A phenylalanine on a loop of the target sits where a strand and a helix of the binder both reach the surface. The target is a LysR substrate binding domain-containing protein from Myxococcota, shown here possibly as a single domain, and the binder is a 91-residue minibinder.

Target sequence: MVSVRLTDSFRFIVVGAPGYLDKHGTPEHPEDLLHHECLTFRSDTTGSLYAWELERGRRTWRVPVRGSLVVNDGLFCTAWAEQGLGLAYVMEPLVKEQLRTGSLRRVLEPYAADVPGFFLYSPSRAQSSAPLRLFVATIRELTAKPGAAKMKT

Starting binder: EISFFLKYPLNSDDDDDDVDEKLKKLVKKINKDLKKKFGPRVSIDAERKGNAVFIKVTFYDAGDISDSLFKRVTAFVLSALYSIAFFFYFQ

In silico complex, binder last:
């Protein structure tokens, strides 16, 4: 069994539009989220609202965030956050463009939660095929962290 | 047809049948969305085994479509992978 890293590890982060943050202030601790409009996500299977997980070192926080808007798909929170309707809890690679342009801004960054990312694996020494190479190249292009090489080297 | 095999590591070993059933429902939704967008070109299967999720991505006609279309399908597959990561993060 051969395993190769497909994506880098990535983070779950809290983001907000500059206009929202100018009006409502910037949270500085996970518990400050309780005083913000949070674009909350409801589980399709349980109907419950998801708590937002934050971490720093070995400490963790599960914040039972609240807000006027509840979304059924966590991946749509980005668009509402860009409009300044509240803070969103997102996977950082999905907001790469918004962070680059400044339409969204990271908050609580020291508390961002890390996840390991995805790996490609094969039960044998697999021949690289053209579709596999294109798949891998496409995924790596789409998931490359902004400035990752600059920051790490 | 061609299949790609992926692994998403989990940091918890404290899990059971309830999560596995919810994962199956998520995978059904993902495949419904993929078929709506791209027809029967691609499917995903995912199964939790121990401390990891094993994901199989199958392209049924990879040799018959343009590179541009293949890349667009791949971008949606990436969104599906993130949905799976999102699901487990909140379990």
């Amino acid at each position: 069994m051969v395993s190769v890293r497909l994506t880098d590890s990535f983070r779950f982060i809290v983001v907000g539009a500059p206009g929202y943050l100018d009006k409502h202030g910037t949270p500085e601790h996970p518990e400050d989220l309780l005083h913000h409009e949070c674009l909350t996500f409801r589980s399709d299977t349980t109907g419950s609202l998801y708590a937002w997980e934050l971490e720093r070192g070995r400490r963790t926080w599960r914040v039972p965030v609240r807000g006027s808007l509840v979304v059924n798909d966590g991946l749509f929170c980005t668009a509402w956050a860009e409009q300044g309707l509240g803070l969103a809890y997102v996977m950082e690679p999905l907001v790469k463009e918004q962070l680059r342009t400044g339409s969204l801004r990271r908050v609580l960054e020291p508390y961002a939660a890390d996840v390991p990312g995805f790996f490609l694996y094969s039960p044998s020494r697999a021949q690289s095929s053209a579709p596999l190479r294109l798949f891998v190249a496409t995924i790596r292009e789409l998931t490359a962290k902004p400035g990752a090489a600059k920051m790490k080297t | 047809e061609i299949s790609f095999f992926l692994k998403y590591p989990l940091n918890s070993d404290d899990d059971d049948d309830d999560v596995d059933e919810k994962l199956k429902k998520l995978v059904k939704k993902i495949n419904k969305d993929l078929k709506k967008k791209f027809g029967p070109r691609v499917s995903i299967d995912a199964e939790r085994k121990g401390n990891a999720v094993f994901i199989k991505v199958t392209f049924y006609d990879a040799g018959d479509i343009s590179d541009s279309l293949f890349k667009r399908v791949t971008a949606f597959v990436l969104s599906a992978l993130y949905s799976i990561a999102f699901f487990f993060y909140f379990q």

That phenylalanine is the target's Phe118. The binder's first strand pairs with the backbone just beyond it, at Phe119 and Tyr121, while its second helix lies across a largely hydrophobic surface. All structures and effects on binding here are computed, not measured. Each mutant is compared with the baseline, the best design up to that point.

Q: What happens with valine in place of the binder's Ile55 and serine in place of its Ala75?

A: Predicted binding is about the same, so the baseline stays. Ile55, in the third strand, rests against the target's Phe118, and the shorter valine loses that contact. Position 75, in the second helix, only grazes the target's Leu142 with either side chain. Both positions appear peripheral.

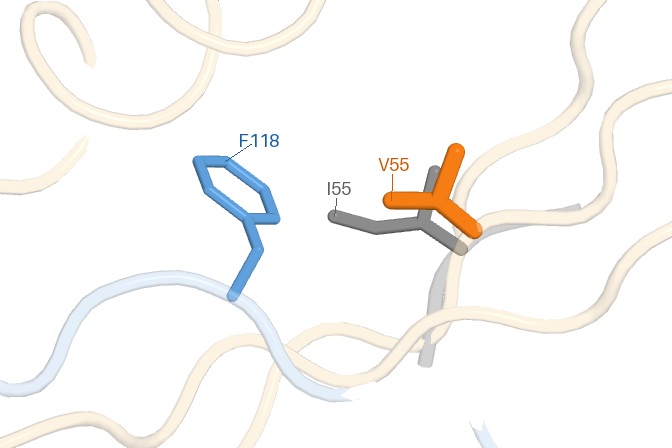
Valine (orange) in place of the binder's Ile55 (gray), with the target's Phe118 (blue). Throughout, dashed lines are the polar contacts of just the one model drawn; the description keeps to bonds found in a majority of the models.

Q: What about tryptophan in place of the binder's Tyr8, with methionine in place of its Phe70?

A: The modelled interaction gets weaker, and neither is kept. In the first strand, tryptophan retains the target's Phe118 but trades Gly117 for Val115. In the second helix, methionine meets the target's Pro131, Leu134 and Phe135, as phenylalanine does. Elsewhere, the binder's Ala85 leaves Phe118, and its Tyr89 loses a hydrogen bond to the target's own Tyr89. The bulkier ring may unsettle the nearby helix, though either replacement could be responsible.

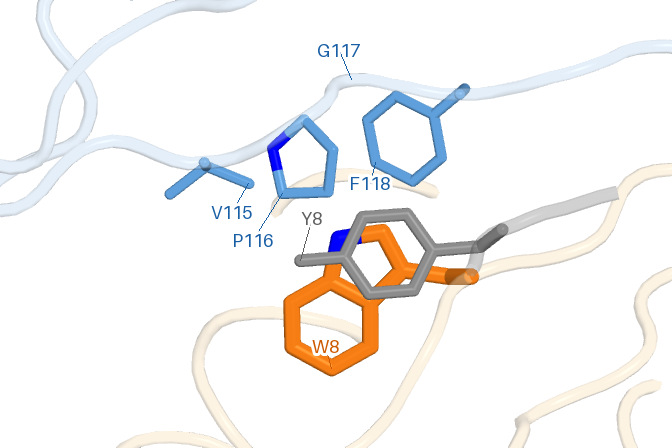
Tryptophan in place of the binder's Tyr8, with target residues Val115, Pro116, Gly117 and Phe118.

Q: How does the binder fare with leucine in place of Ile2 and methionine in place of Leu81?

A: This mutant is a better predicted binder and becomes the baseline. At the start of the first strand, leucine keeps the target's Pro131 and also reaches Leu132. Methionine, in the second helix, stays against the target's Phe118. The binder's Phe4 shifts from Pro131 to Leu120, and its Leu6 loses touch with the target's Leu6. Differently shaped hydrophobic side chains may fit this nonpolar surface more closely, but the credit belongs to the pair.

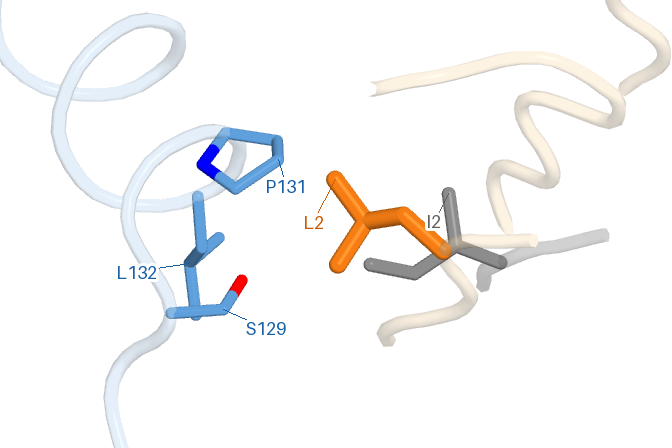
Leucine in place of the binder's Ile2, with target residues Ser129, Pro131 and Leu132.

Q: What follows from tyrosine in place of the binder's Phe5 and lysine in place of its Tyr82?

A: The calculation strongly disfavors the pair, and it is dropped. Position 5, in the first strand, keeps its backbone hydrogen bond and packing with the target's Tyr121. Tyr82, in the second helix, nestles among the target's Phe10, Met91, Pro93, Leu94 and Phe118, whereas lysine merely brushes Phe118. Exchanging a broad ring for a charged chain in this hydrophobic pocket is the likely cause, although it is not tested alone.

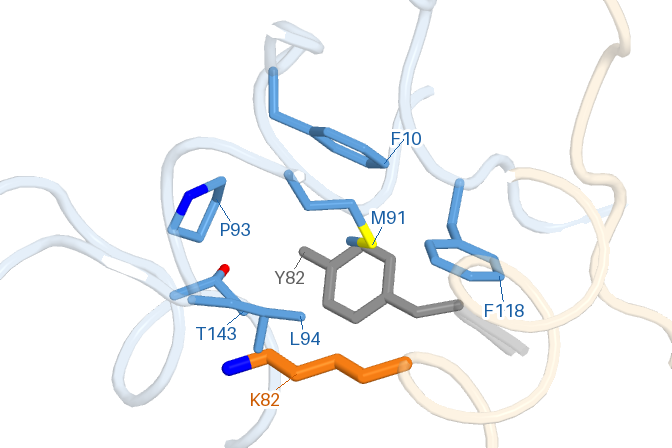
Lysine in place of the binder's Tyr82, with target residues including Phe10, Met91, Pro93, Leu94 and Phe118.

Q: And glutamine in place of the binder's Phe5, with histidine in place of its Phe59?

A: The calculation sees little difference, and the baseline stands. Glutamine still lies against the target's Tyr121 and keeps the backbone hydrogen bond, which needs no particular side chain. Histidine, in the third strand, gives up the contact that Phe59 makes with the target's Phe135. Neither of the binder's two phenyl rings seems essential.

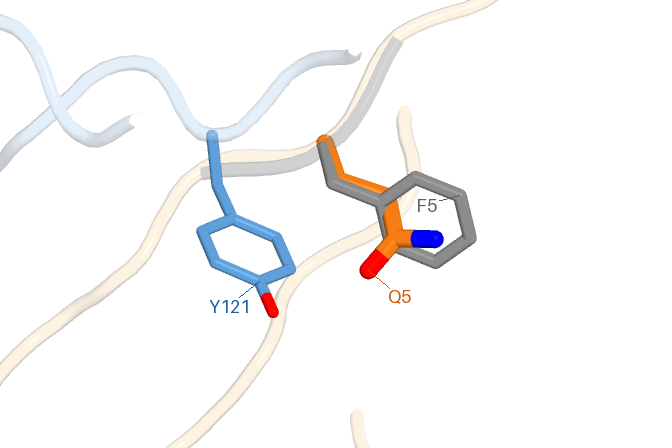
Glutamine in place of the binder's Phe5, with the target's Tyr121.

Q: What does histidine in place of the binder's Tyr8 do?

A: It makes a poorer predicted binder and is set aside. In this baseline, Tyr8 touches the target's Phe10, Gly117 and Phe118. Histidine keeps Phe118 and hydrogen bonds to the backbone of Pro116 and Gly117, but no longer reaches Phe10. The binder's Phe90 gains the target's Phe12, while its Tyr89 loses Glu53 and both packing and hydrogen bonding with the target's Tyr89. That bond also disappears in the tryptophan mutant, suggesting that tyrosine at position 8 helps seat the helix.

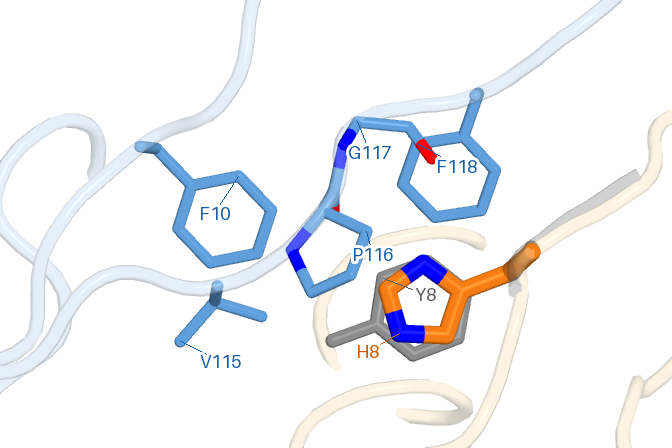
Histidine in place of the binder's Tyr8, with target residues including Phe10, Pro116, Gly117 and Phe118.

Q: What comes of threonine in place of the binder's Lys7 and tyrosine in place of its Phe90?

A: Together they weaken the modelled interaction, so the baseline is unchanged. Threonine, in the first strand, preserves the backbone hydrogen bond to the target's Phe119 and the packing on Tyr121. At the end of the second helix, tyrosine keeps the target's Tyr50, adds Phe41, and swaps packing on Tyr89 for a hydrogen bond to its backbone. The binder's Tyr8, Phe86 and Tyr89 lose the target's Gly117, Phe41 and Glu53, respectively. These shifts may outweigh the new bond, but neither replacement can be singled out.

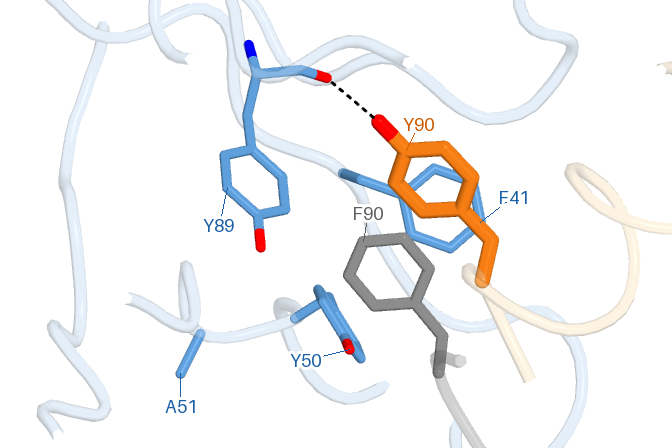
Tyrosine in place of the binder's Phe90, with target residues Phe41, Tyr50, Ala51 and Tyr89.

Q: How about methionine in place of the binder's Phe90?

A: Predicted binding holds level, and Phe90 stays. Methionine keeps the target's Tyr50 and meets Phe41 instead of Tyr89. A flexible nonpolar chain apparently serves as well as a ring among these aromatic residues.

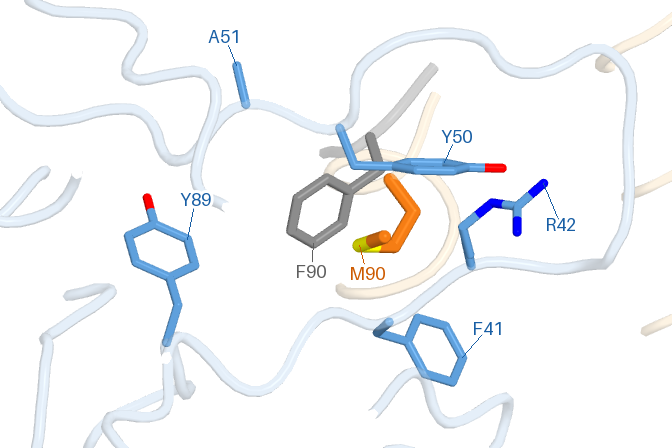
Methionine in place of the binder's Phe90, with target residues including Phe41, Tyr50 and Tyr89.

Q: What is the effect of leucine in place of the binder's Lys22?

A: The modelled interaction hardly changes, and leucine is not adopted. From the first helix, Lys22 touches and hydrogen bonds to the target's Thr45. Leucine cannot make that bond but lies against both Thr45 and Thr46. The bond may be worth little, or the added packing may offset its loss.

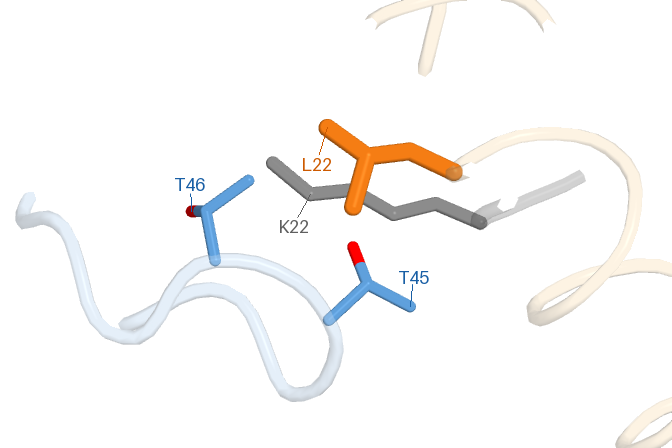
Leucine in place of the binder's Lys22, with the target's Thr45 and Thr46.

Q: What happens with histidine in place of the binder's Tyr89?

A: The modelled interaction gets stronger, and this mutant is the new baseline. Near the end of the second helix, tyrosine contacts the target's Phe12, Glu53, Tyr89 and Val115. Histidine retains Phe12 and Tyr89, including the hydrogen bond to the latter, and lets go of the others. A smaller polar ring may fit more comfortably, but the contacts alone do not explain the gain.

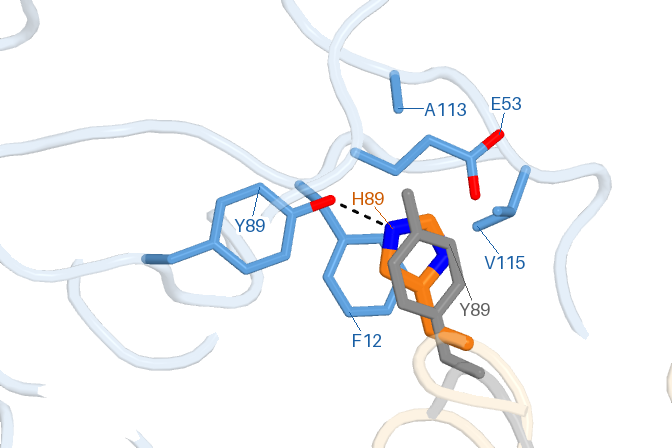
Histidine in place of the binder's Tyr89, with target residues Phe12, Glu53, Tyr89, Ala113 and Val115.

Q: What about leucine in place of the binder's Val19?

A: The calculation is indifferent, and valine remains. Neither side chain makes lasting contact with the target from this spot in the first helix. The binder's Phe86 picks up the target's Gly74, with no evident benefit.

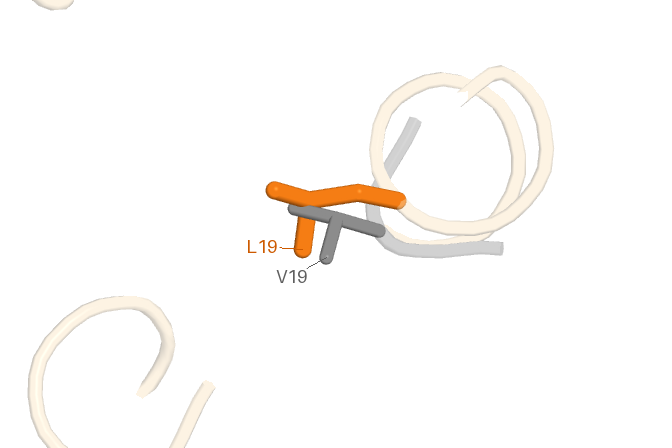
Leucine in place of the binder's Val19, with no target residue close enough to be drawn.

Q: How does isoleucine in place of the binder's Leu6 fare?

A: It gives a comparable predicted binder and is not carried forward. In the first strand, leucine touches the target's Leu120 and Phe135. Isoleucine keeps Phe135 and exchanges Leu120 for the target's Leu6 and Phe118, while the binder's Phe86 again gains Gly74. This hydrophobic patch seems to accept either shape.

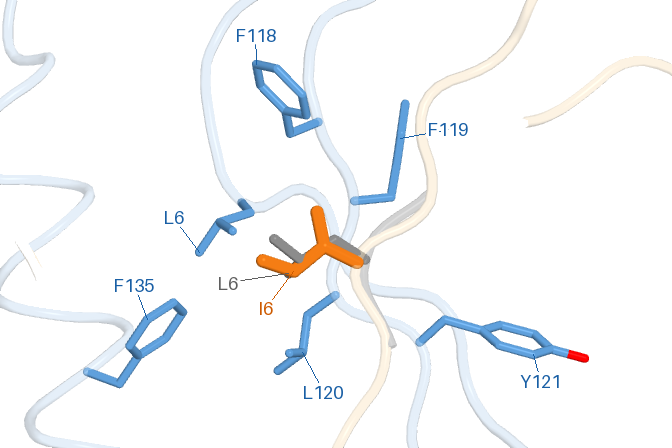
Isoleucine in place of the binder's Leu6, with target residues including Leu6, Phe118, Leu120 and Phe135.

Q: What does lysine in place of the binder's Asn11 do?

A: Predicted binding stays much as it is, and so does the baseline. Asn11, in a loop, has no stable contact with the target, whereas lysine forms salt bridges with the target's Glu53 and Glu55. The charges are complementary, but the cost of shedding water and restraining a flexible chain may cancel the benefit.

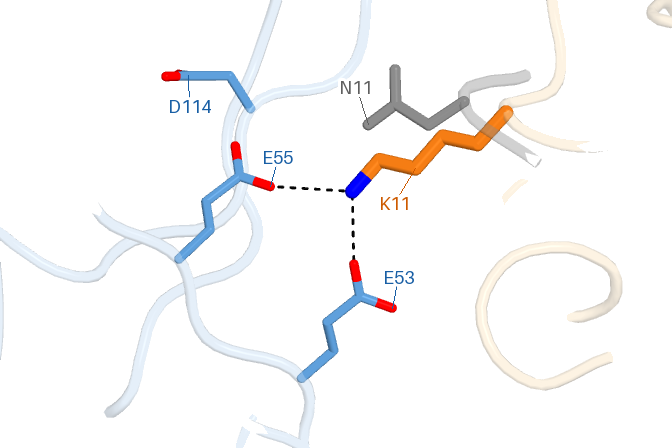
Lysine in place of the binder's Asn11, with target residues Glu53, Glu55 and Asp114.

Q: And glutamine in place of the binder's Lys22?

A: The calculation neither favors nor disfavors it, so lysine stays. In this baseline, lysine rests on the target's Thr45 without a hydrogen bond, and glutamine only skims Thr45 and Thr46. With charged, polar and nonpolar side chains all faring alike, this position probably contributes little.

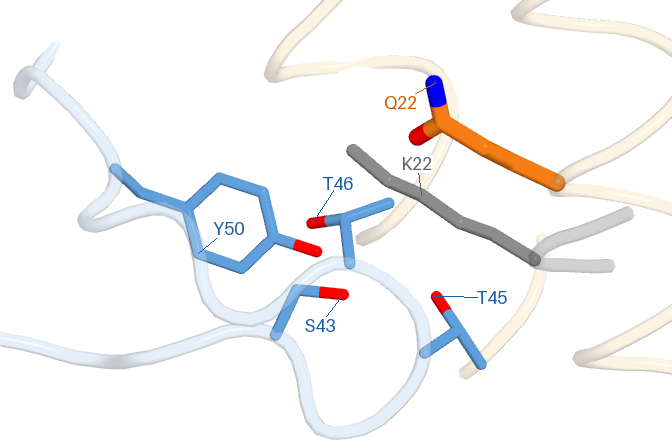
Glutamine in place of the binder's Lys22, with target residues Ser43, Thr45, Thr46 and Tyr50.

Q: What comes of alanine in place of the binder's Phe86?

A: The modelled interaction is essentially unchanged, and the baseline keeps Phe86. From the second helix, the ring touches the target's Phe41 and Met91, while alanine reaches only Met91. Despite its bulk, the ring appears dispensable.

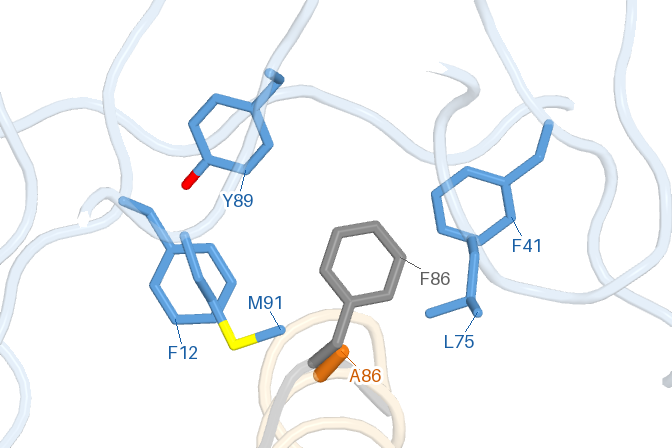
Alanine in place of the binder's Phe86, with target residues including Phe41 and Met91.

The best design overall has leucine in place of Ile2, methionine in place of Leu81 and histidine in place of Tyr89. It is a far better predicted binder than the starting design, with a confidently modelled interface.

Final binder: ELSFFLKYPLNSDDDDDDVDEKLKKLVKKINKDLKKKFGPRVSIDAERKGNAVFIKVTFYDAGDISDSLFKRVTAFVLSAMYSIAFFFHFQ

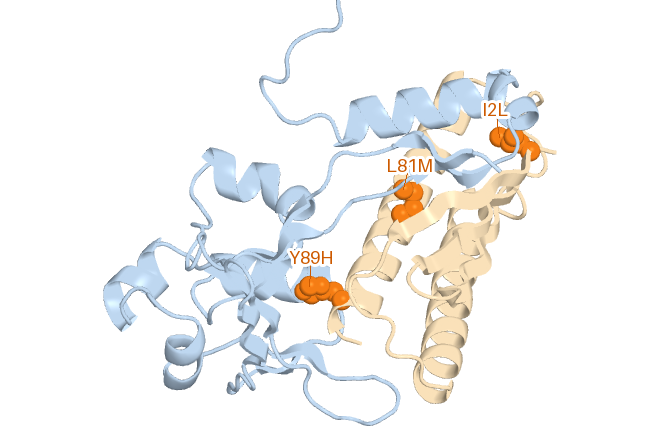
The final complex, with the target pale blue, the binder pale orange and the side chains that differ from the start as orange spheres.

The predictions favor a binder that pairs a strand with the target's backbone at Phe119 and Tyr121, through binder positions 7 and 5, and covers the neighboring hydrophobic surface. Around the target's Phe135, that cover comes from the binder's Phe4, Leu6, Phe70, Thr74 and Val77, of which only positions 6 and 70 are varied. Leucine at binder position 2, against Pro131 and Leu132, and methionine at 81, against Phe118, are favored as a pair.

Rings seem to matter most at three binder positions: tyrosine at 8 beside the target's Phe10 and Phe118, tyrosine at 82 in the pocket by Met91, Pro93 and Leu94, and histidine at 89, hydrogen bonded to the target's Tyr89. Position 90 accepts phenylalanine or methionine, while 11, 19, 22 and 86 tolerate the replacements tried.

The calculations argue against histidine at 8 and, on the evidence of paired replacements, against lysine at 82, tryptophan at 8 with methionine at 70, and threonine at 7 with tyrosine at 90. An added hydrogen bond or salt bridge does not by itself improve predicted binding here, particularly when nearby packing is lost.